The target was an arsenic metallochaperone of the ArsD family from Betaproteobacteria. Its binding site was a largely hydrophobic surface of helices and loops, interspersed with acidic side chains, and the binder was a 124-residue nanobody, numbered here sequentially rather than by an antibody scheme.

Target sequence: MRNIQIFELSQGGSGAVADESMADFAADVAWAIGQGAHIERFGFAEQPDEFARNTVVEDFVERSGYDALPLALVDGELAVAGRHPTRSELARWAGLAQPIPAGGCCSGGHCG

Starting nanobody: QVQLVESGGGLVQPGGSLRLSCAASGFTFLFYAMNWVRQPPGKGLEWVSAIDFNGDETYYADSVEGRFTIIRDNDKKMVYLQMTSLKTEDTAVYYCARVLGILVIKNVDRLYPEGQGTQVTVSS

Co-folded model of the target and the binder:
């Protein structure tokens, strides 16, 4: 099971610039969740403690500044920085769009 | 080992100018709003000024507005307080203080000095 965590300055709201890419990403996240993906989104405005507790997030922001955001982590490891992941990336990480090579079994109805 | 190191204080005459510095280390500076507070002789802490985490918004106590300017340099992890038109009432030890997140806290009961401070003395 993979957890996808997205860290961004704002999840939306009056302080953020209205942006078609934010709306598109929200739709991609909703689509992936509807397909069974485990995705959490953290906004710095809404959950600053989640940023401060995550050493991967701290380290990358320390090195790259605000341009490090958005960050996407998969199972706690950095996968994408400086942009939102694409729908295809979300699907790949969540195991939605591609067959899993290596024998066709995994947990939840597959062999490990 | 969070460190906030204040410097730039000194003795000046009324009407003079000083620039205070606060060097930050040991924490992710970009996650914090920064504040200046001061302690006048024989008194408790007073809130002076704040700047949000990215530097877009600045705030000042009524007693210093128009005379003091807070600035942050995120690349150097520095906060500055440019003081002009100094008055004897500005005599105090000045400290910088940090607040996690985007909220600006103007209540000194929730602001904790972490450094030694820098003395500003405004005297004829």
């Amino acid at each position: 099971m993979r957890n996808i965590q997205i860290f961004e300055l704002s999840q939306g709201g009056s302080g953020a610039v209205a942006d078609e890419s934010m709306a598109d990403f929200a739709a991609d996240v909703a689509w992936a969740i509807g397909q069974g993906a485990h995705i959490e989104r953290f906004g710095f405005a809404e959950q600053p403690d989640e940023f401060a507790r995550n050493t991967v997030v701290e380290d990358f922001v320390e090195r790259s500044g605000y341009d490090a955001l958005p960050l996407a982590l998969v199972d706690g490891e950095l996968a994408v920085a400086g942009r939102h992941p694409t729908r295809s990336e979300l699907a790949r990480w969540a195991g939605l769009a591609q067959p899993i090579p290596a024998g066709g079994c995994c947990s939840g109805g597959h062999c490990g | 080992q969070v460190q906030l190191v204040e410097s730039g204080g000194g003795l000046v005459q009324p009407g003079g100018s000083l620039r205070l510095s606060c060097a930050a280390s040991g924490f992710t500076f970009l996650f914090y709003a920064m504040n200046w507070v001061r302690q006048p002789p024989g008194k408790g802490l007073e809130w002076v000024s704040a700047i949000d985490f990215n530097g877009d918004e600045t705030y000042y106590a009524d007693s210093v507005e128009g005379r003091f300017t807070i600035i942050r340099d995120n690349d150097k992890k520095m906060v500055y307080l440019q003081m002009t038109s100094l008055k004897t009432e500005d005599t105090a030890v000045y400290y910088c203080a940090r607040v996690l997140g985007i909220l600006v806290i103007k209540n000194v009961d929730r602001l904790y000095p972490e450094g030694q401070g820098t003395q500003v003395t405004v005297s004829s």

All structures and binding effects were computational estimates, and none was tested experimentally. In the starting complex, nanobody Leu30, Phe31, Phe53 and Asn54 covered a patch that included target Phe44, Phe51, Val61 and Tyr66. Nanobody Leu100 and Ile102 lay along the target stretch from Phe44 to Ala52, and nanobody Lys77 formed a salt bridge with target Glu62. Each mutant was made from, and compared with, the best design so far, termed the baseline.

The F29Y mutation added a hydroxyl to nanobody Phe29, which only grazed target Glu62. The mutant was predicted to bind about as tightly as the baseline, which was retained. Tyr29 made the same marginal contact, suggesting that the hydroxyl was accommodated but found no useful partner.

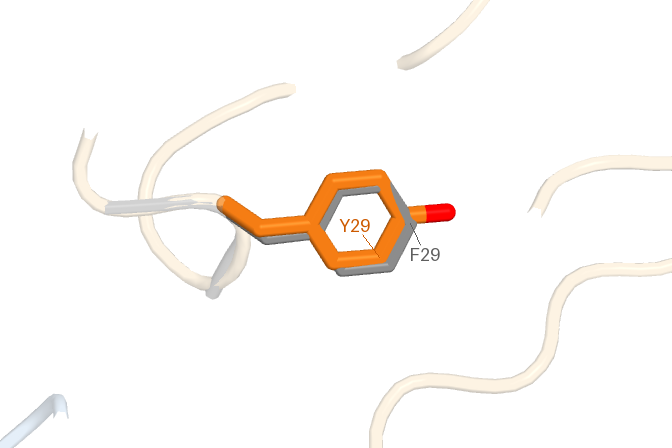
F29Y is shown with the old side chain in gray and the new in orange; target residues, blue elsewhere, were too distant to be drawn. In every panel, a dashed line is a polar contact in that particular model; the description keeps to bonds found in a majority of the models.

I102V shortened nanobody Ile102, which rested against target Phe44 and Ala45. Predicted binding improved, and the mutant became the baseline. Val102 touched the same residues, so the contacts did not explain the gain, although a smaller branched side chain may have settled more easily against this loop.

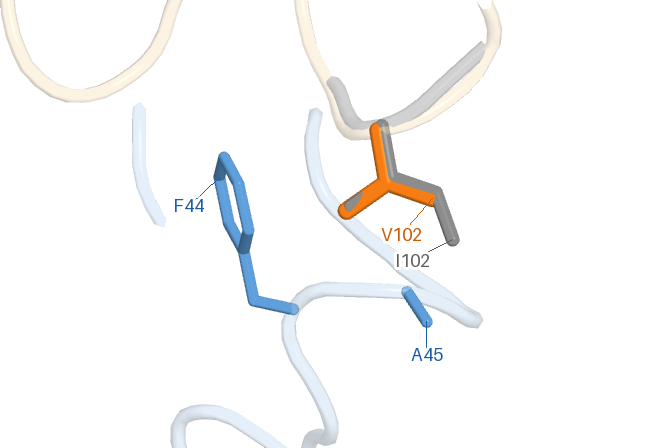
I102V is shown with target Phe44 and Ala45.

T28H placed an imidazole ring where nanobody Thr28 had hydrogen-bonded to target Glu58. For this mutant, computed binding to the target was far lower. The complex could not be modeled with confidence, but the ring may have been a poor substitute for a short side chain presenting a hydroxyl to the carboxylate.

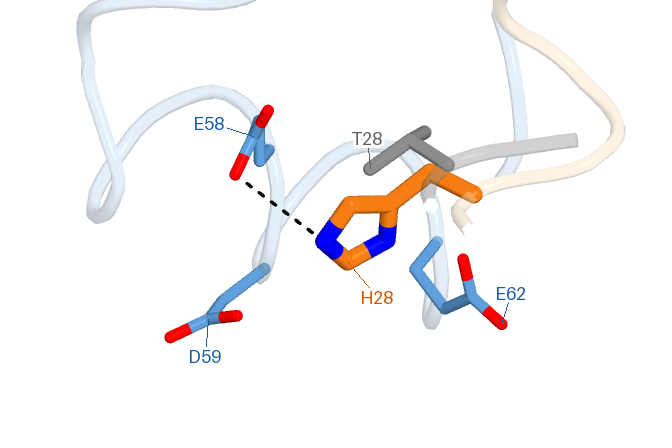
T28H is shown with target Glu58, Asp59 and Glu62.

F53H altered nanobody Phe53, which lay against target Leu9, Phe44 and Tyr66 and made a backbone hydrogen bond to Tyr66. The mutant was predicted to bind more loosely than the baseline. His53 kept these interactions except that with Leu9, and its smaller, more polar ring probably suited the hydrophobic surroundings less well.

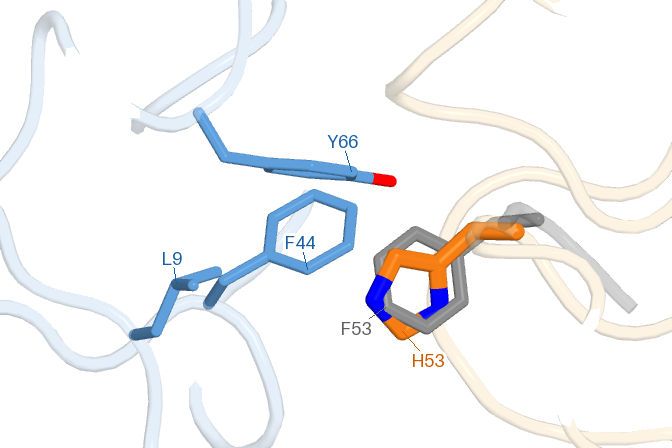
F53H is shown with target Leu9, Phe44 and Tyr66.

L30Y enlarged nanobody Leu30, which contacted target Val61, Gly65 and Tyr66 and also formed a backbone hydrogen bond to Tyr66. Modeled binding suffered. Tyr30 preserved all of this, and nanobody Asn74 gained a hydrogen bond to target Tyr66, so the contacts did not account for the decline. The rigid ring may have fitted less comfortably than leucine.

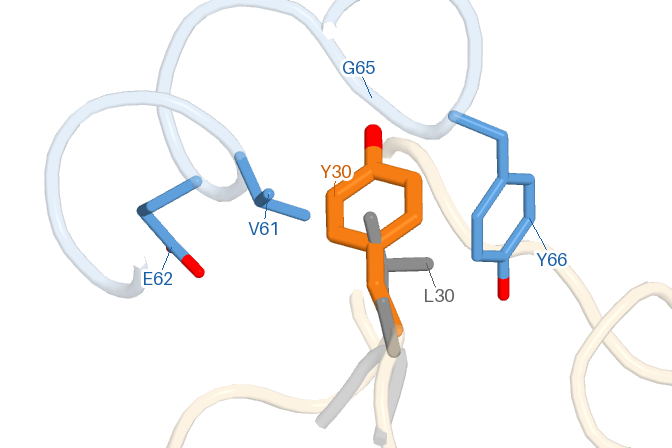
L30Y is shown with target Val61, Glu62, Gly65 and Tyr66.

F31I put a branched aliphatic residue in place of nanobody Phe31, which nestled among target Phe44, Phe51, Ala52, Glu58 and Val61. For F31I, predicted binding was far lower. No reliable arrangement of the complex emerged, and the result suggested that hydrophobicity alone could not replace a flat aromatic ring.

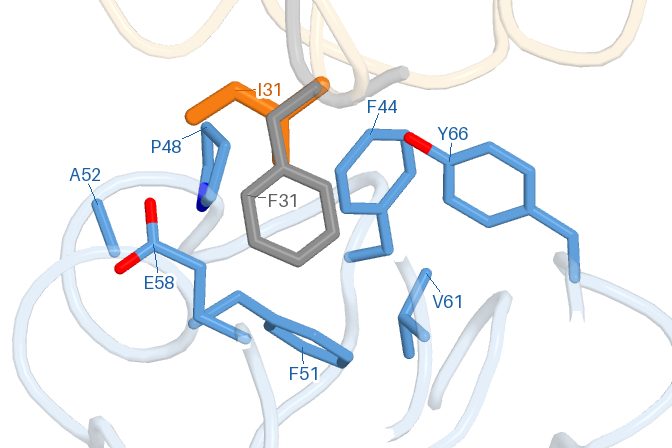
F31I is shown with target residues including Phe44, Phe51, Ala52, Glu58 and Val61.

G101Y introduced a large side chain at nanobody Gly101, which lightly brushed target Phe44 and Pro48. The mutant was expected to bind much more loosely than the baseline. Its placement on the target was uncertain. Tyrosine may have lacked room, or the nanobody loop may have needed a backbone conformation favored by glycine.

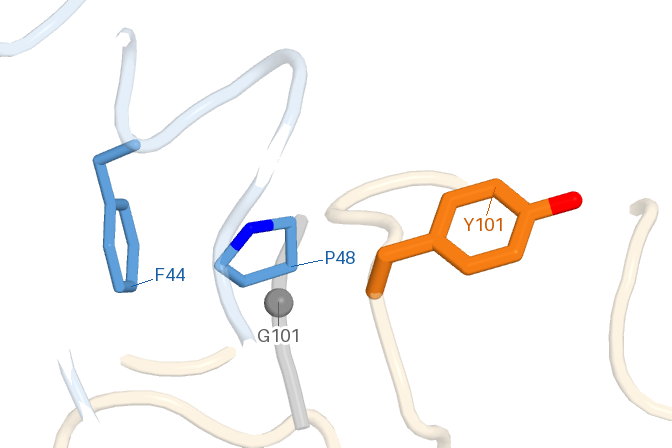
G101Y is shown with target Phe44 and Pro48.

T28R exchanged nanobody Thr28, the hydrogen-bond partner of target Glu58, for a long, positively charged residue. Predicted binding suffered severely, and no dependable binding geometry was obtained. Although the neighboring target surface was acidic, complementary charge apparently could not make up for the compact shape and hydroxyl of threonine.

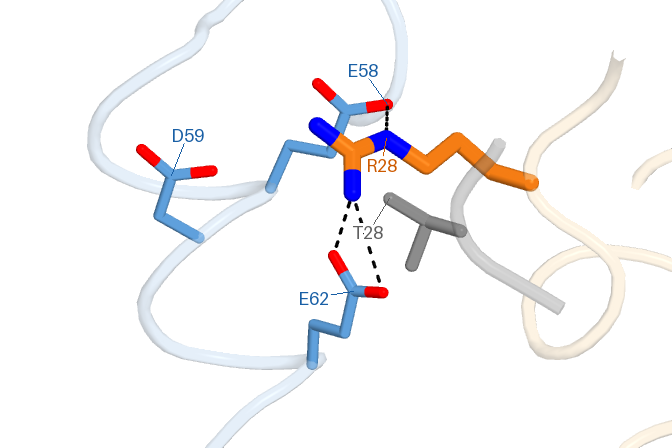
T28R is shown with target Glu58, Asp59 and Glu62.

F31A removed the ring through which nanobody Phe31 engaged target Phe44, Phe51 and their neighbors. Computed binding to the target was far lower. The new contacts could not be assigned reliably, but a methyl group would presumably have left most of this hydrophobic pocket empty.

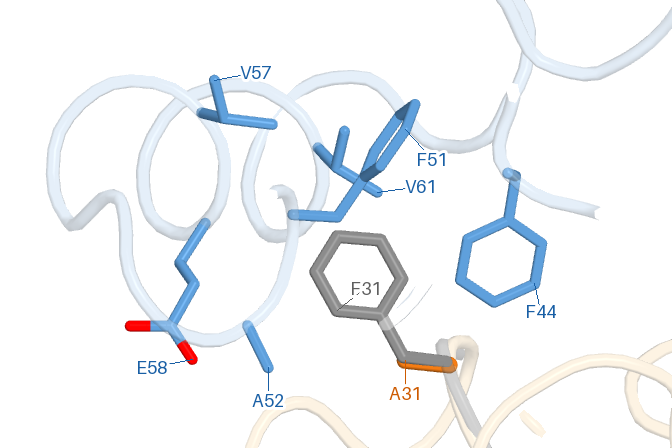
F31A is overlaid on the earlier design's pose, with target Phe44, Phe51, Ala52, Val57, Glu58 and Val61.

F31P substituted proline for the same nanobody ring, between target Phe44 and Val61. The mutant was predicted to bind far more loosely than the baseline and could not be positioned with confidence. Besides removing the aromatic surface, proline may have distorted the loop that also carried nanobody Thr28 and Leu30.

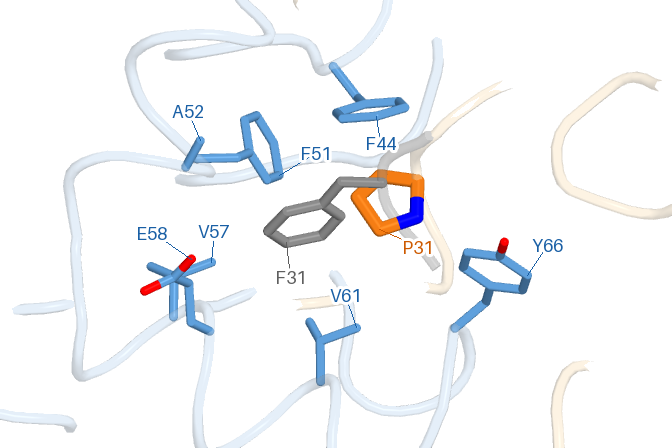
F31P is overlaid on the earlier design's pose, with target residues including Phe44, Phe51, Ala52, Glu58 and Val61.

F31L placed leucine where nanobody Phe31 had contacted target Phe44, Phe51, Ala52, Glu58 and Val61. Modeled binding suffered. Leu31 still met the target phenylalanines but lost Ala52, Glu58 and Val61, suggesting that it had suitable chemistry but was too small to span the pocket.

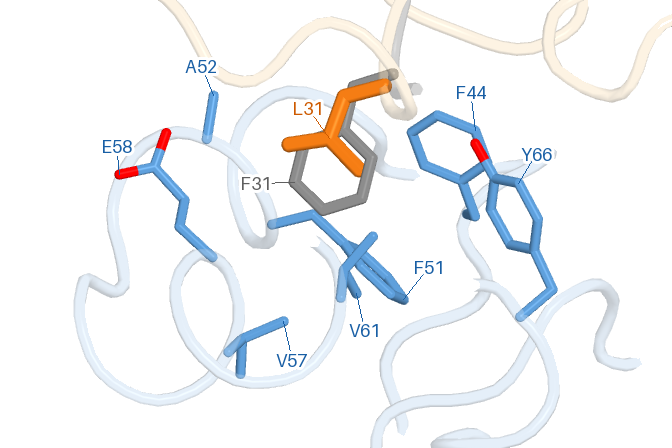
F31L is shown with target residues including Phe44, Phe51, Ala52, Glu58 and Val61.

N54K brought a longer, positively charged side chain to nanobody position 54, where asparagine leaned on target Tyr66. For N54K, predicted binding was higher, and the mutation joined I102V in the baseline. Lys54 had the same partner, leaving the gain unexplained by contacts. Its methylene chain may have covered the ring better, or its charge may have complemented the acidic target.

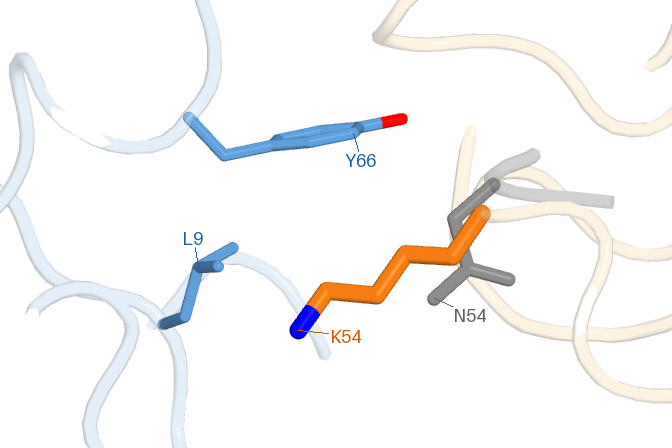
N54K is shown with target Leu9 and Tyr66.

F29G removed the side chain of nanobody Phe29, which scarcely reached target Glu62. The mutant was expected to bind much more loosely than the baseline, and its bound orientation was unresolved. Because tyrosine had been tolerated here, an aromatic ring probably supported the nanobody's own loop, which glycine would have left more flexible.

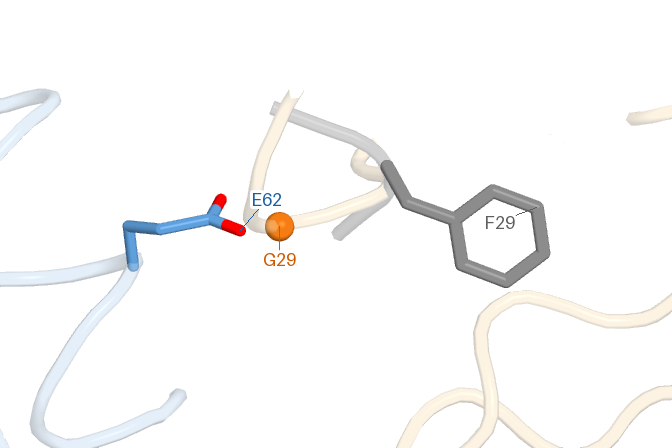
F29G is overlaid on the earlier design's pose, with target Glu62.

F31L was next made on the I102V+N54K baseline, in which nanobody Phe31 occupied the same pocket beside target Phe44 and Phe51. Predicted binding suffered again. Leu31 retained only those aromatic partners, and a contact regained between nanobody Phe53 and target Leu9 evidently did not compensate.

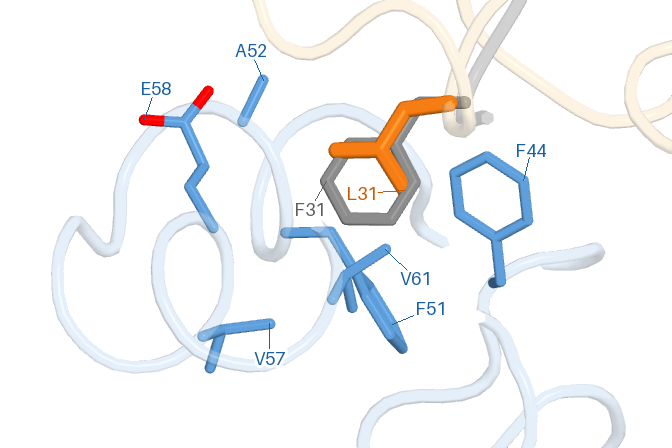
F31L is shown with target Phe44, Phe51, Ala52, Val57, Glu58 and Val61.

F31K introduced a flexible, charged side chain where nanobody Phe31 touched both hydrophobic target residues and target Glu58. For F31K, computed binding was far lower, and no trustworthy model of the complex resulted. Any attraction to Glu58 was probably outweighed by the loss of the ring and the cost of burying a charge.

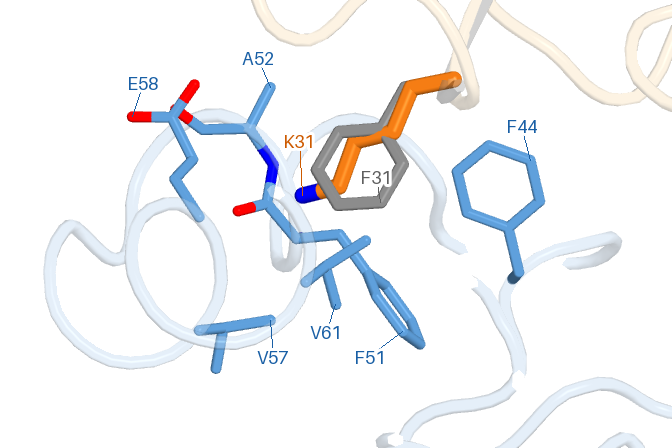
F31K is overlaid on the earlier design's pose, with target Phe44, Phe51, Ala52, Val57, Glu58 and Val61.

T28N replaced nanobody Thr28, hydrogen-bonded to target Glu58, with another small polar residue. The mutant was predicted to bind far more loosely than the baseline. Asn28 lay against Glu58 and hydrogen-bonded to its backbone, which suggested that the precise geometry of threonine mattered more than polarity alone.

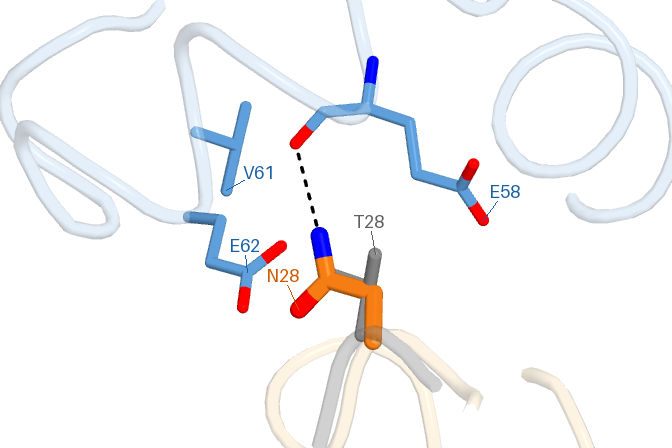
T28N is shown with target Glu58, Val61 and Glu62.

L103E placed a negative charge at nanobody Leu103, which made no persistent contact with the target. Predicted binding improved, and the mutation was carried into the baseline. Glu103 had no consistent target partner either, so the contacts offered no explanation. A polar residue may simply have suited this loop position better.

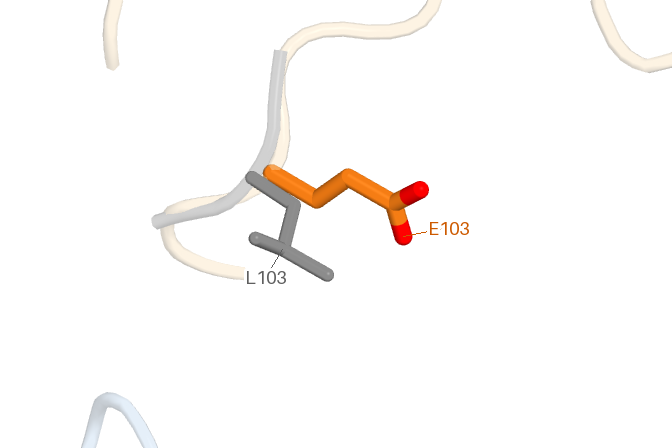
L103E is shown with no target residue near enough to be drawn.

T28H was then made on the I102V+N54K+L103E baseline, where nanobody Thr28 still hydrogen-bonded to target Glu58. Computed binding to the target was far lower. Here His28 hydrogen-bonded to target Glu58 and Asp59 and pressed against Glu58 and Glu62. Nanobody Leu30 traded target Gly65 for Glu62, nanobody Leu100 gained target Phe44, and nanobody Phe31 lost target Ala52. Histidine thus appeared to win its contacts at the expense of the surrounding fit.

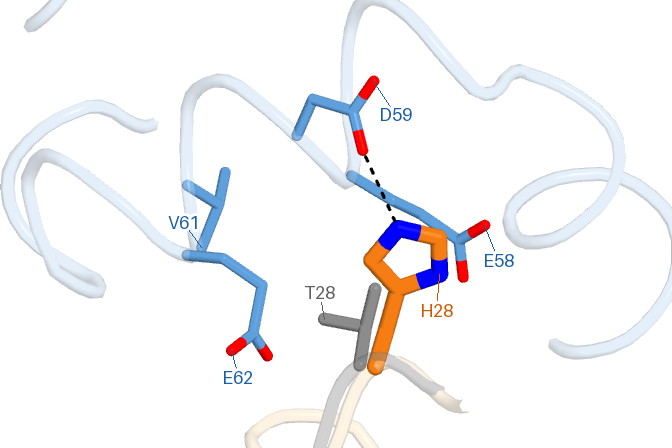
T28H is shown with target Glu58, Asp59, Val61 and Glu62.

F31M substituted a flexible thioether for the ring of nanobody Phe31, which met target Phe44, Phe51, Ala52, Glu58 and Val61. The mutant was predicted to bind much more loosely than the baseline. Met31 reached all but Val61, while nanobody Leu30 lost target Gly65. These modest changes did not fully explain so large a decline, which may have reflected the loss of a rigid, flat surface.

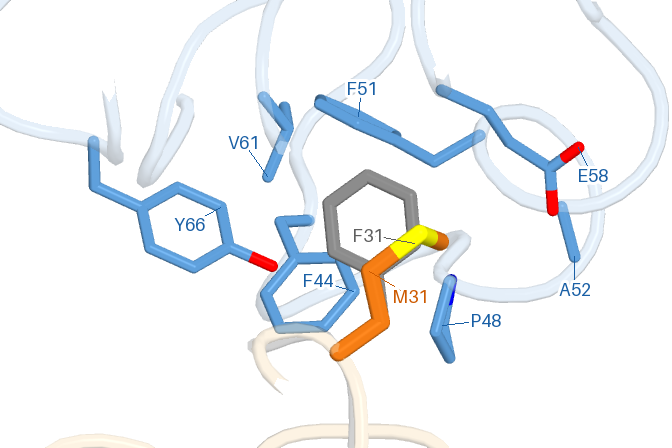
F31M is shown with target residues including Phe44, Phe51, Ala52, Glu58 and Val61.

The highest-ranked design of the series was I102V+N54K+L103E. It was predicted to bind far better than the starting nanobody, and its interface was modeled with confidence.

Final nanobody: QVQLVESGGGLVQPGGSLRLSCAASGFTFLFYAMNWVRQPPGKGLEWVSAIDFKGDETYYADSVEGRFTIIRDNDKKMVYLQMTSLKTEDTAVYYCARVLGVEVIKNVDRLYPEGQGTQVTVSS

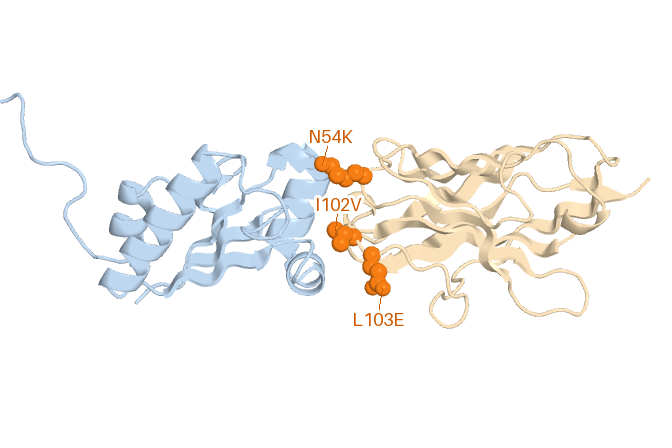
The final complex is shown with the target in pale blue, the nanobody in pale orange and the I102V+N54K+L103E side chains as orange spheres.

Taken together, the predictions favored a binder with phenylalanine at position 31, filling the pocket formed by target Phe44, Phe51, Ala52, Glu58 and Val61, and threonine at position 28, hydrogen-bonded to target Glu58. Around target Tyr66 they preferred leucine to tyrosine at binder position 30, phenylalanine to histidine at 53 and lysine to asparagine at 54. They also favored valine at binder position 102, against target Phe44 and Ala45, and, with little or no direct contact, an aromatic residue at 29, glycine at 101 and glutamate at 103. The salt bridge from binder Lys77 to target Glu62 and the packing of binder Leu100 against target Pro48, Asp49 and Ala52 completed the interface, although neither position was varied. Above all, the predictions argued against non-aromatic residues at binder position 31, larger polar or charged residues at 28, glycine at 29 and a bulky ring at 101, and they did not reward extra hydrogen bonds for their own sake.